Editing a nanobody against a DUF6894 domain-containing protein

The starting design was a nanobody (VHH) that sat against a DUF6894 domain-containing protein from Alphaproteobacteria, mainly through its CDR3 loop. Every structure and outcome here was computed, and no binding was measured.

Target sequence: MAHFYFHIRREETLFEDRRGGEFPDVEAVWVWAESDARAMIREGQISGPVEAWWTEICDTTGGLVATLPFVGVLN

Starting nanobody: QVQLQESGGGLVQAGDSLRLSCAASGRTSSILTMGWFRQAPGKEREFVAASGASTYYADSVKGRFTISRNNAKNTVYLQMNSLKPEDTAVYYCVASEFELVQLYYAPSAYDYWGQGTQVTVSS

This is the structural model for those sequences.
């Protein structure tokens, strides 16, 4: 199990995830990040163009692990 | 939803060069990282190289292998120079819809895998 944070970014503005979550492997992290981004779009929690939004996935040291653009989760 | 197809494998002699290609098809617009892993018989899958926001190489191949990418064709290449018998393996093309900064060396970071192409380097 490893802990990751899923910060949301709109251009230069950071919406910090202070809680994060525990995950058994990297696949679980990817699945959750995709599901979370889709839910935010579906529930109207983003404003402006979807191209301006992405998730920054960080480890417990604050190191950037990966990014996921919101446009990448659209059907 | 993404299919990866490797080509270019074969039998060569030590010191030779070989170029692998991998074409992606399907929902390729979501692919941000592409790369290569290899697996020799009886061994674990081993990271070779990846291309996304940056270019990453395993220490064992630095200076000999070069990854390159043609995004318009959704194709990644692996140029393998100065091949050694220890490079003998099945080479797998991999892809992720995440832009990887860390964990690019972990097989679990990649959702899409090709069928593999055999590279055999004889002395």
């Amino acid at each position: 199990m490893a802990h990751f944070y899923f910060h949301i970014r709109r251009e230069e503005t950071l919406f910090e995830d202070r809680r994060g979550g525990e995950f058994p492997d990297v696949e679980a992290v990817w699945v959750w990040a995709e599901s979370d981004a889709r839910a935010m779009i579906r529930e109207g929690q983003i404003s402006g163009p979807v191209e301006a939004w992405w998730t920054e996935i960080c480890d417990t040291t604050g190191g950037l692990v990966a990014t996921l653009p919101f446009v990448g989760v659209l059907n | 939803q993404v299919q990866l197809q490797e080509s270019g494998g074969g039998l060569v002699q030590a010191g030779d060069s070989l170029r692998l290609s991998c074409a992606a098809s399907g929902r390729t617009s979501s692919i941000l990282t592409m790369g290569w892993f290899r697996q020799a018989p009886g061994k674990e899958r081993e990271f070779v190289a990846a291309s996304g926001a940056s270019t990453y190489y395993a220490d064992s191949v630095k200076g000999r292998f070069t990854i390159s990418r043609n995004n318009a064709k959704n194709t990644v290449y692996l140029q393998m120079n100065s091949l050694k018998p220890e490079d003998t393996a099945v080479y797998y093309c991999v892809a992720s819809e995440f832009e990887l900064v860390q964990l690019y060396y972990a097989p679990s970071a990649y959702d899409y895998w090709g069928q593999g192409t055999q590279v055999t380097v004889s002395s």

Residues are numbered sequentially along each chain, not by an antibody scheme. The binder's CDR3 ran beside a target strand, making backbone hydrogen bonds to Val65 and Thr67, and reached a helix carrying Trp30 and the acidic Glu27 and Glu34. In CDR1, binder Leu32 rested on target Pro69. All edits fell in CDR3, and each was made on the incumbent, the best design so far, and compared with it.

V101W replaced a binder valine that lay against target Leu64 and shared a backbone hydrogen bond with target Val65. The design was inferior by the score. It could not be placed reliably on the target, so there were no contacts to explain the loss.

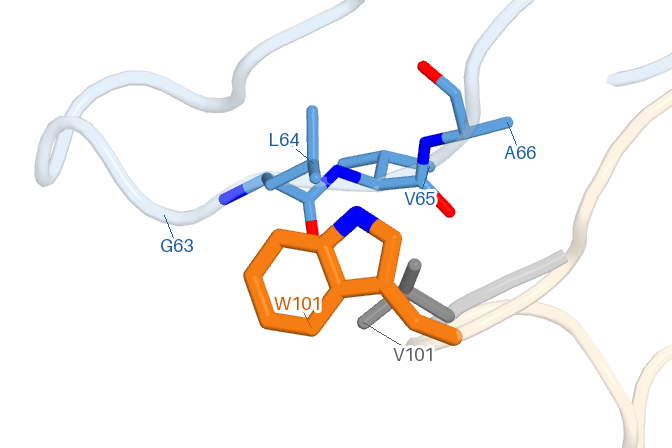
V101W laid onto the earlier design's pose near target Gly63, Leu64, Val65 and Ala66, with the old side chain gray, the new one orange and target residues blue. Here and below, any dashes link polar atoms that lie close in one sampled model; the description keeps to bonds found in a majority of the models.

V101L put a smaller hydrophobic residue at the same site beside target Leu64. By the score it too was inferior, and its placement was uncertain. Valine branches at its beta carbon and favors strands, which may have helped this starting loop keep its shape.

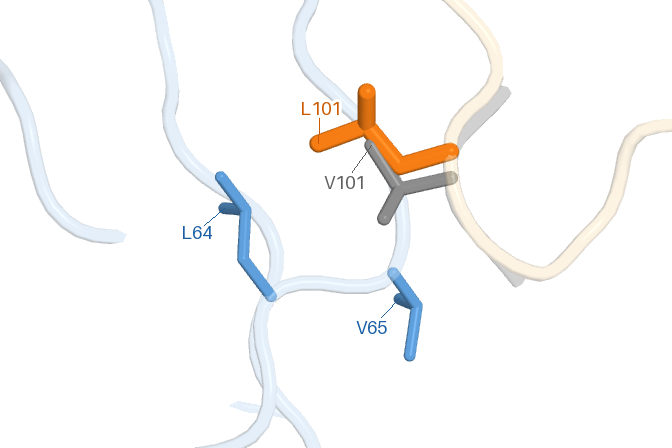
V101L beside target Leu64 and Val65.

S108Y enlarged a binder serine that only grazed target Val26, Glu27 and Trp30. The score rated this design inferior. No dependable complex emerged, leaving it unclear how the ring would meet the helix.

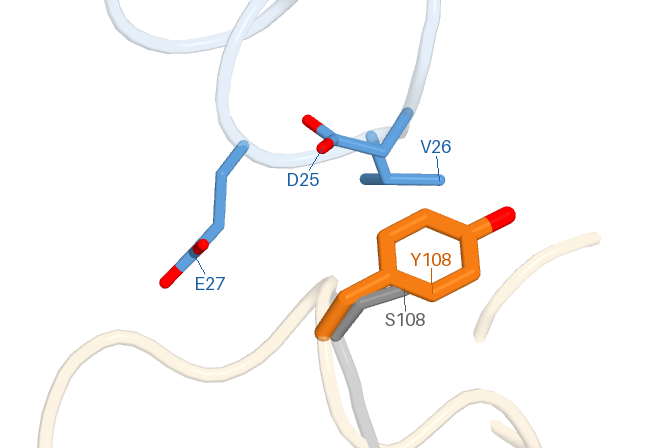
S108Y laid onto the earlier design's pose near target Asp25, Val26 and Glu27.

E99Y changed a binder glutamate whose contact with target Thr67 was a hydrogen bond between backbones. The result was inferior by the score, with no trustworthy binding mode. Tyrosine can make the same backbone bond, so the original contact did not explain the outcome.

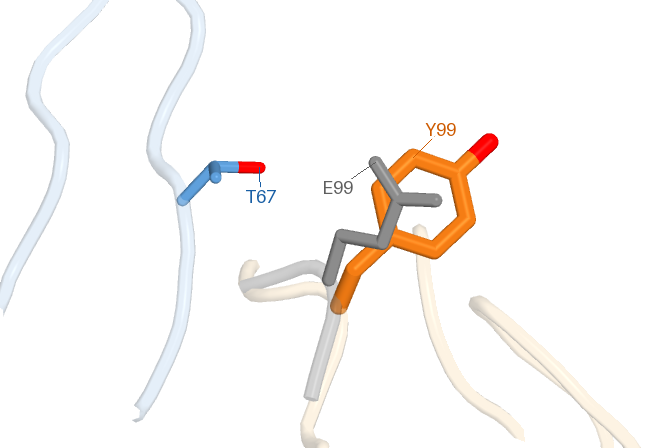
E99Y laid onto the earlier design's pose near target Thr67.

Q102Y replaced a binder glutamine that nestled against target Leu64 and Val65 and hydrogen-bonded to the backbone of both. This design scored as inferior and had no reliable placement. A rigid ring probably could not reproduce the reach and hydrogen bonding of the flexible amide.

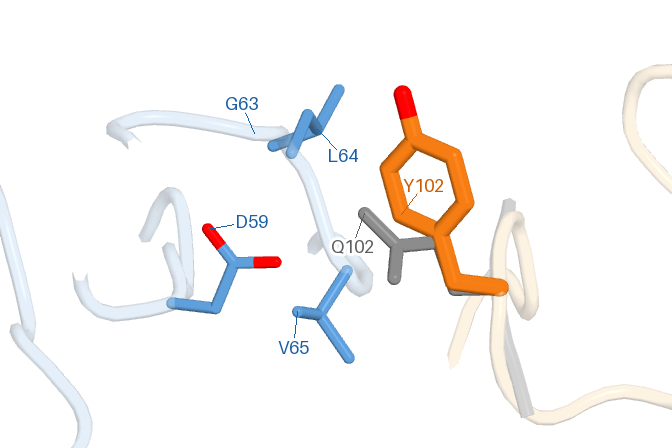
Q102Y laid onto the earlier design's pose near target Asp59, Gly63, Leu64 and Val65.

L100I exchanged a binder leucine resting on target Trp30 for its isomer. The design was far superior by the score and became the incumbent. Ile100 still met Trp30, while new contacts appeared around it: binder Val101 touched target Val65, binder Gln102 hydrogen-bonded to target Asp59, and binder Ala109 reached target Val26. Beta-branched isoleucine may have steadied the extended loop and so seated its neighbors better.

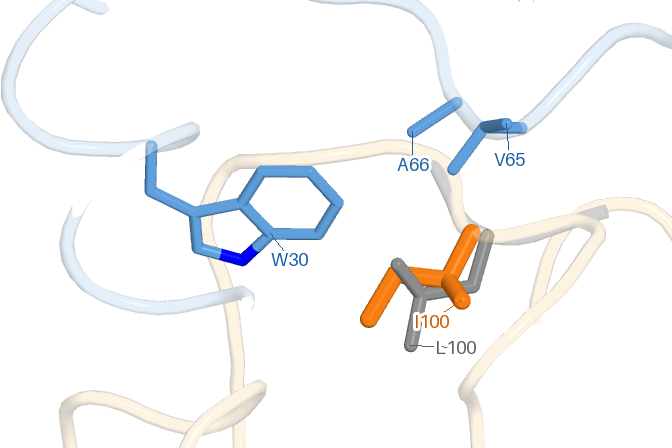
L100I with target Trp30, Val65 and Ala66.

E97K reversed the charge of a binder glutamate lying close to target Glu34, another acid. It proved superior by the score and was carried forward. Lys97 formed a salt bridge with Glu34, although it also came near the positive target Arg38. Relief of the repulsion between acids, the new ion pair, or both could account for the gain.

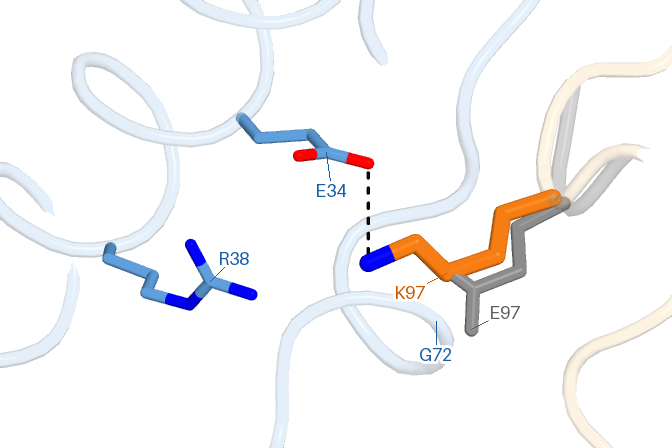
E97K with target Glu34, Arg38 and Gly72.

E99L returned to the binder glutamate whose backbone paired with target Thr67. The score was about level, and the incumbent stayed. Leu99 kept that hydrogen bond and added nothing, suggesting that the main chain did the work here. The earlier tyrosine, tried in the starting design, cautioned against assuming that any side chain would do.

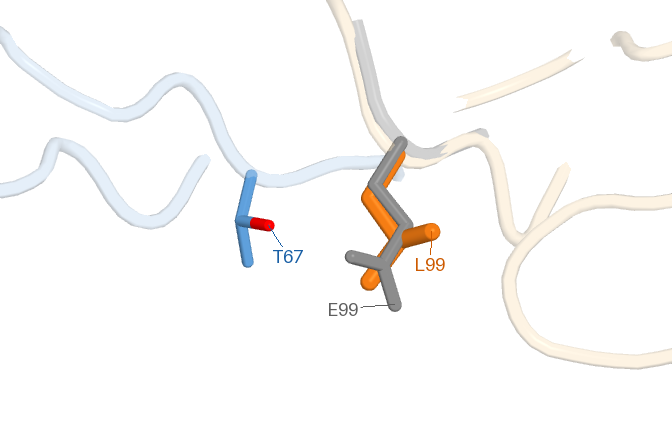
E99L beside target Thr67.

L103H altered a binder leucine that in the incumbent lay against target Phe4 and Val26. By the score, the design was far inferior. His103 kept Val26 but lost Phe4. A polar imidazole was probably a poor substitute for an aliphatic side chain on this hydrophobic patch.

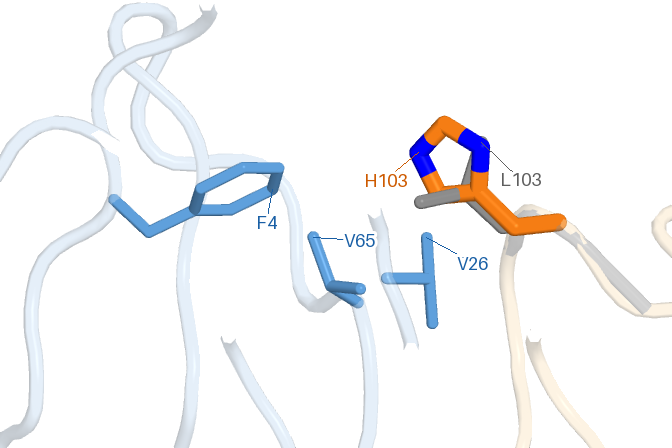
L103H with target Phe4, Val26 and Val65.

S108F placed an aromatic ring where the binder's serine now brushed target Val26 and Glu27. The design came out inferior by the score. Phe108 pressed against both and against target Trp30, while binder Leu103 gained Trp30 and binder Lys97 gained target Gly72. However, binder Ile100 lost Trp30 and binder Gln102 lost its side-on contact with target Leu64. The ring seems to have bought its contacts by disturbing more useful ones.

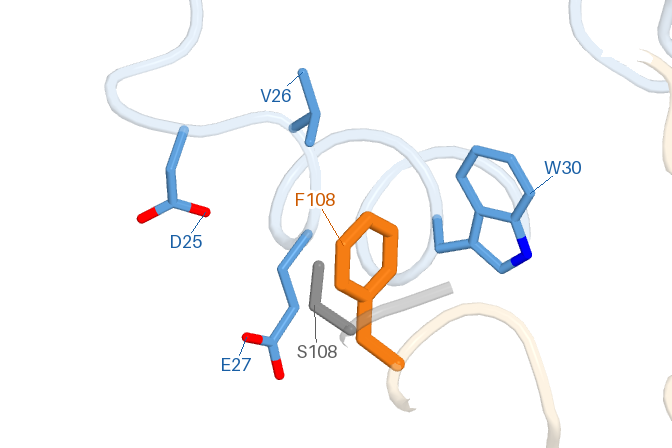
S108F with target Asp25, Val26, Glu27 and Trp30.

S96Q lengthened a binder serine that made only glancing contact with target Trp30. The score judged it far inferior, and the complex could not be modelled with confidence. There may have been little room at the base of the loop, though no contacts were available to show this.

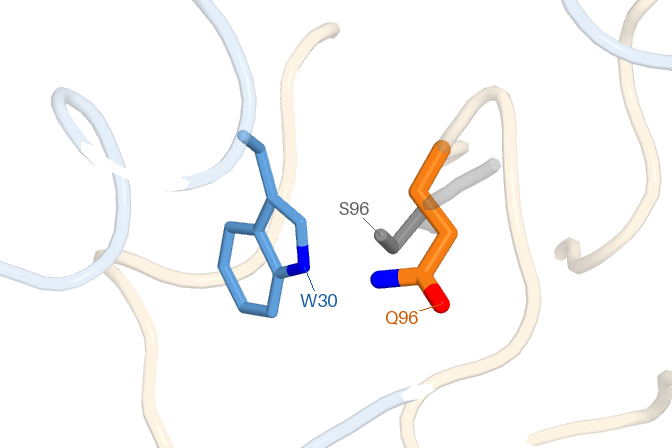
S96Q near target Trp30.

F98L shrank the binder phenylalanine lodged between the target's helix (Trp30, Ala33, Glu34) and strands (Ile57, Ala66, Leu68). This was far inferior by the score. Leu98 retained only Trp30 and Leu68. Binder Ser108 gained contact with target Glu27 and a hydrogen bond to Trp30, but binder Ile100 and Ala109 lost their interactions with Trp30, and binder Gln102 no longer leaned on target Leu64. Leucine apparently underfilled the pocket and let the loop shift.

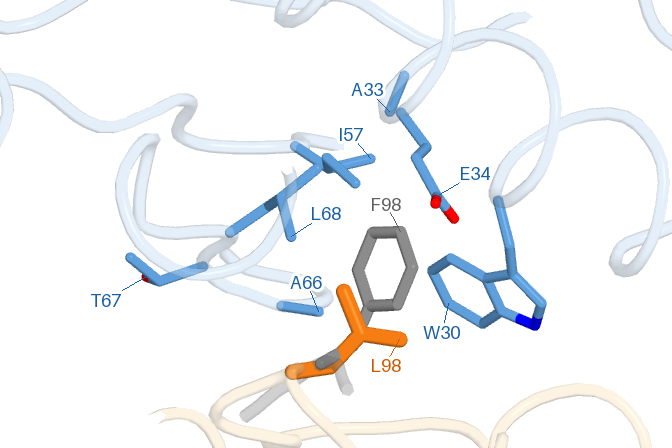
F98L among target Trp30, Ala33, Glu34, Ile57, Ala66, Thr67 and Leu68.

F98N put a small amide in place of the same pocket-filling ring. The design was far inferior by the score and yielded no credible placement. Asparagine would likely leave empty space while burying polar atoms among mostly hydrophobic walls.

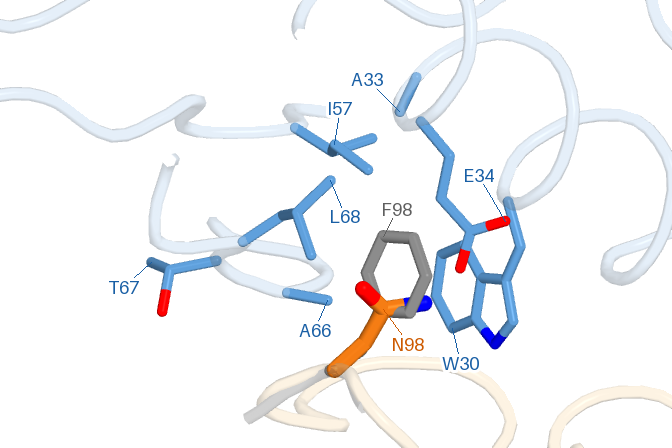
F98N laid onto the earlier design's pose among target Trp30, Ala33, Glu34, Ile57, Ala66, Thr67 and Leu68.

K97V removed the binder lysine that paired with target Glu34 and sat near target Arg38. The score was essentially unchanged, and lysine was retained. Val97 only skimmed target Glu34, Thr67, Leu68, Pro69 and Gly72, while the binder's Arg27 in CDR1 picked up target Asn75. Since a neutral residue did about as well, the earlier gain may have come mostly from removing the acid.

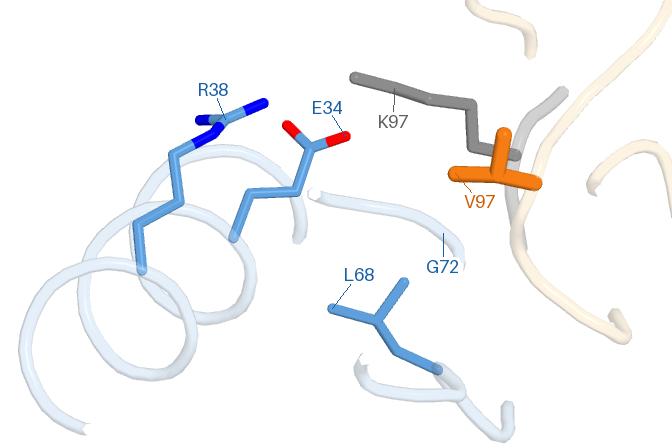
K97V with target Glu34, Arg38, Leu68 and Gly72.

D111N neutralized a binder aspartate that also lay near target Glu34. The design was comparable by the score and was not adopted. Asn111 scarcely reached Glu34, so this repulsion was perhaps too peripheral to matter much.

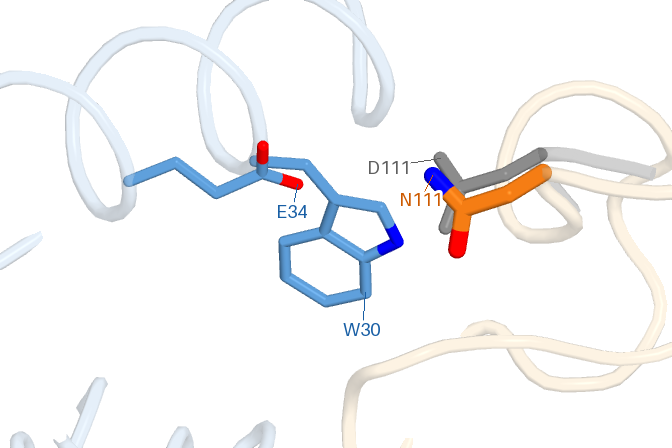
D111N with target Trp30 and Glu34.

F98T put a short, beta-branched residue in place of the binder ring between the target's helix and strands. By the score it was far inferior, with no settled position on the target. Threonine was presumably too small and too polar to span the pocket.

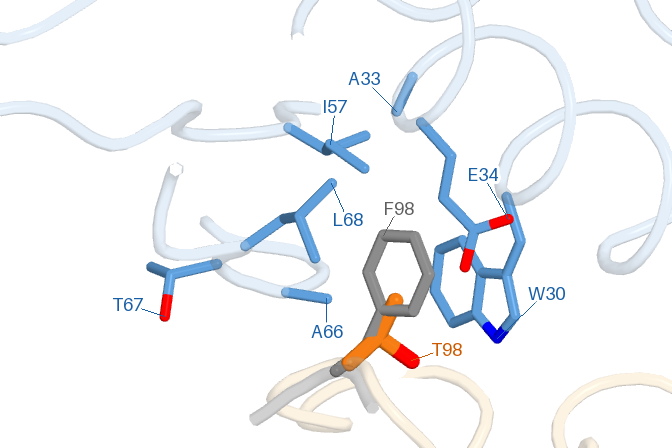
F98T laid onto the earlier design's pose among target Trp30, Ala33, Glu34, Ile57, Ala66, Thr67 and Leu68.

S108K gave a long, positive side chain to the binder position that lightly touched target Val26 and Glu27. The design was superior by the score and took over as incumbent. Lys108 lay along target Asp25 and Glu27 and formed a salt bridge with Asp25. Flexibility and complementary charge probably suited this acidic edge better than either aromatic ring had.

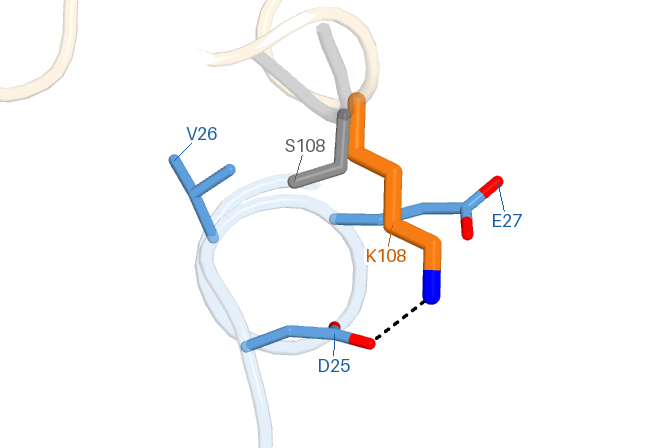
S108K with target Asp25, Val26 and Glu27.

V101Y replaced the binder valine that by now rested on target Leu64 and Val65. The score was about even, so valine remained. Tyr101 preserved those contacts and the backbone bond to Val65, and added target Ala66. Bulk alone therefore seems not to explain the earlier losses with tryptophan and leucine. Those were tried in the starting design, whose loop may have been less forgiving.

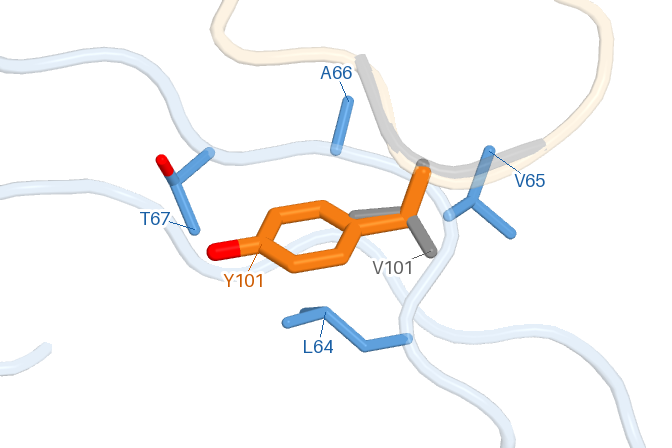
V101Y with target Leu64, Val65, Ala66 and Thr67.

F98W enlarged the binder ring that touched target Trp30, Ala33, Glu34, Ile57, Ala66 and Leu68. The outcome was far inferior by the score. Trp98 kept most of these partners, trading Glu34 for target Thr67, and binder Lys97 gained target Gly72. However, binder Lys108 lost target Asp25, salt bridge included, and binder Ala109 lost target Val26. The larger ring appears to have levered that part of the loop away.

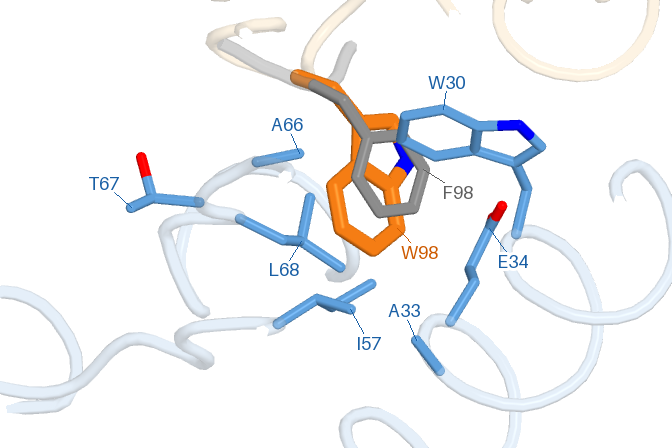
F98W among target Trp30, Ala33, Glu34, Ile57, Ala66, Thr67 and Leu68.

The best design overall was E97K+L100I+S108K. It was far superior to the start by the score, and its interface was predicted with confidence.

Final nanobody: QVQLQESGGGLVQAGDSLRLSCAASGRTSSILTMGWFRQAPGKEREFVAASGASTYYADSVKGRFTISRNNAKNTVYLQMNSLKPEDTAVYYCVASKFEIVQLYYAPKAYDYWGQGTQVTVSS

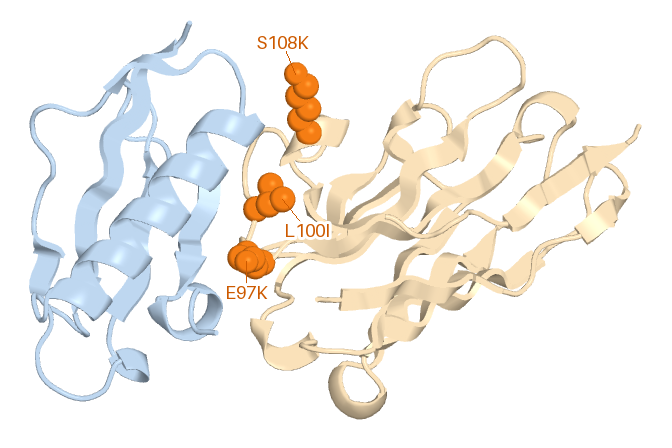
The whole final complex, with the target pale blue, the binder pale orange and the side chains that differ from the start as orange spheres.

The predictions favored a CDR3 anchored by phenylalanine at binder position 98, in the pocket formed by target Trp30, Ala33, Glu34, Ile57, Ala66 and Leu68. Smaller, polar and larger replacements all fared far worse. They also favored isoleucine at binder position 100 against target Trp30, and hydrophobic leucine at binder position 103 against target Phe4 and Val26. Binder positions 99, 101 and 102 supplied backbone pairing with target Thr67 and Val65. Glutamine was preferred to tyrosine at 102, while 99 and 101 accepted some substitutions without gain.

Around this core, the predictions favored respecting the target's acidic surface: lysine at binder position 108 to meet target Asp25, and lysine or valine at binder position 97 beside target Glu34. They argued against an acid at binder position 97, aromatic rings at 108, histidine at 103, glutamine in place of the small serine at 96, and added bulk that wins local contacts by unseating the rest of the loop.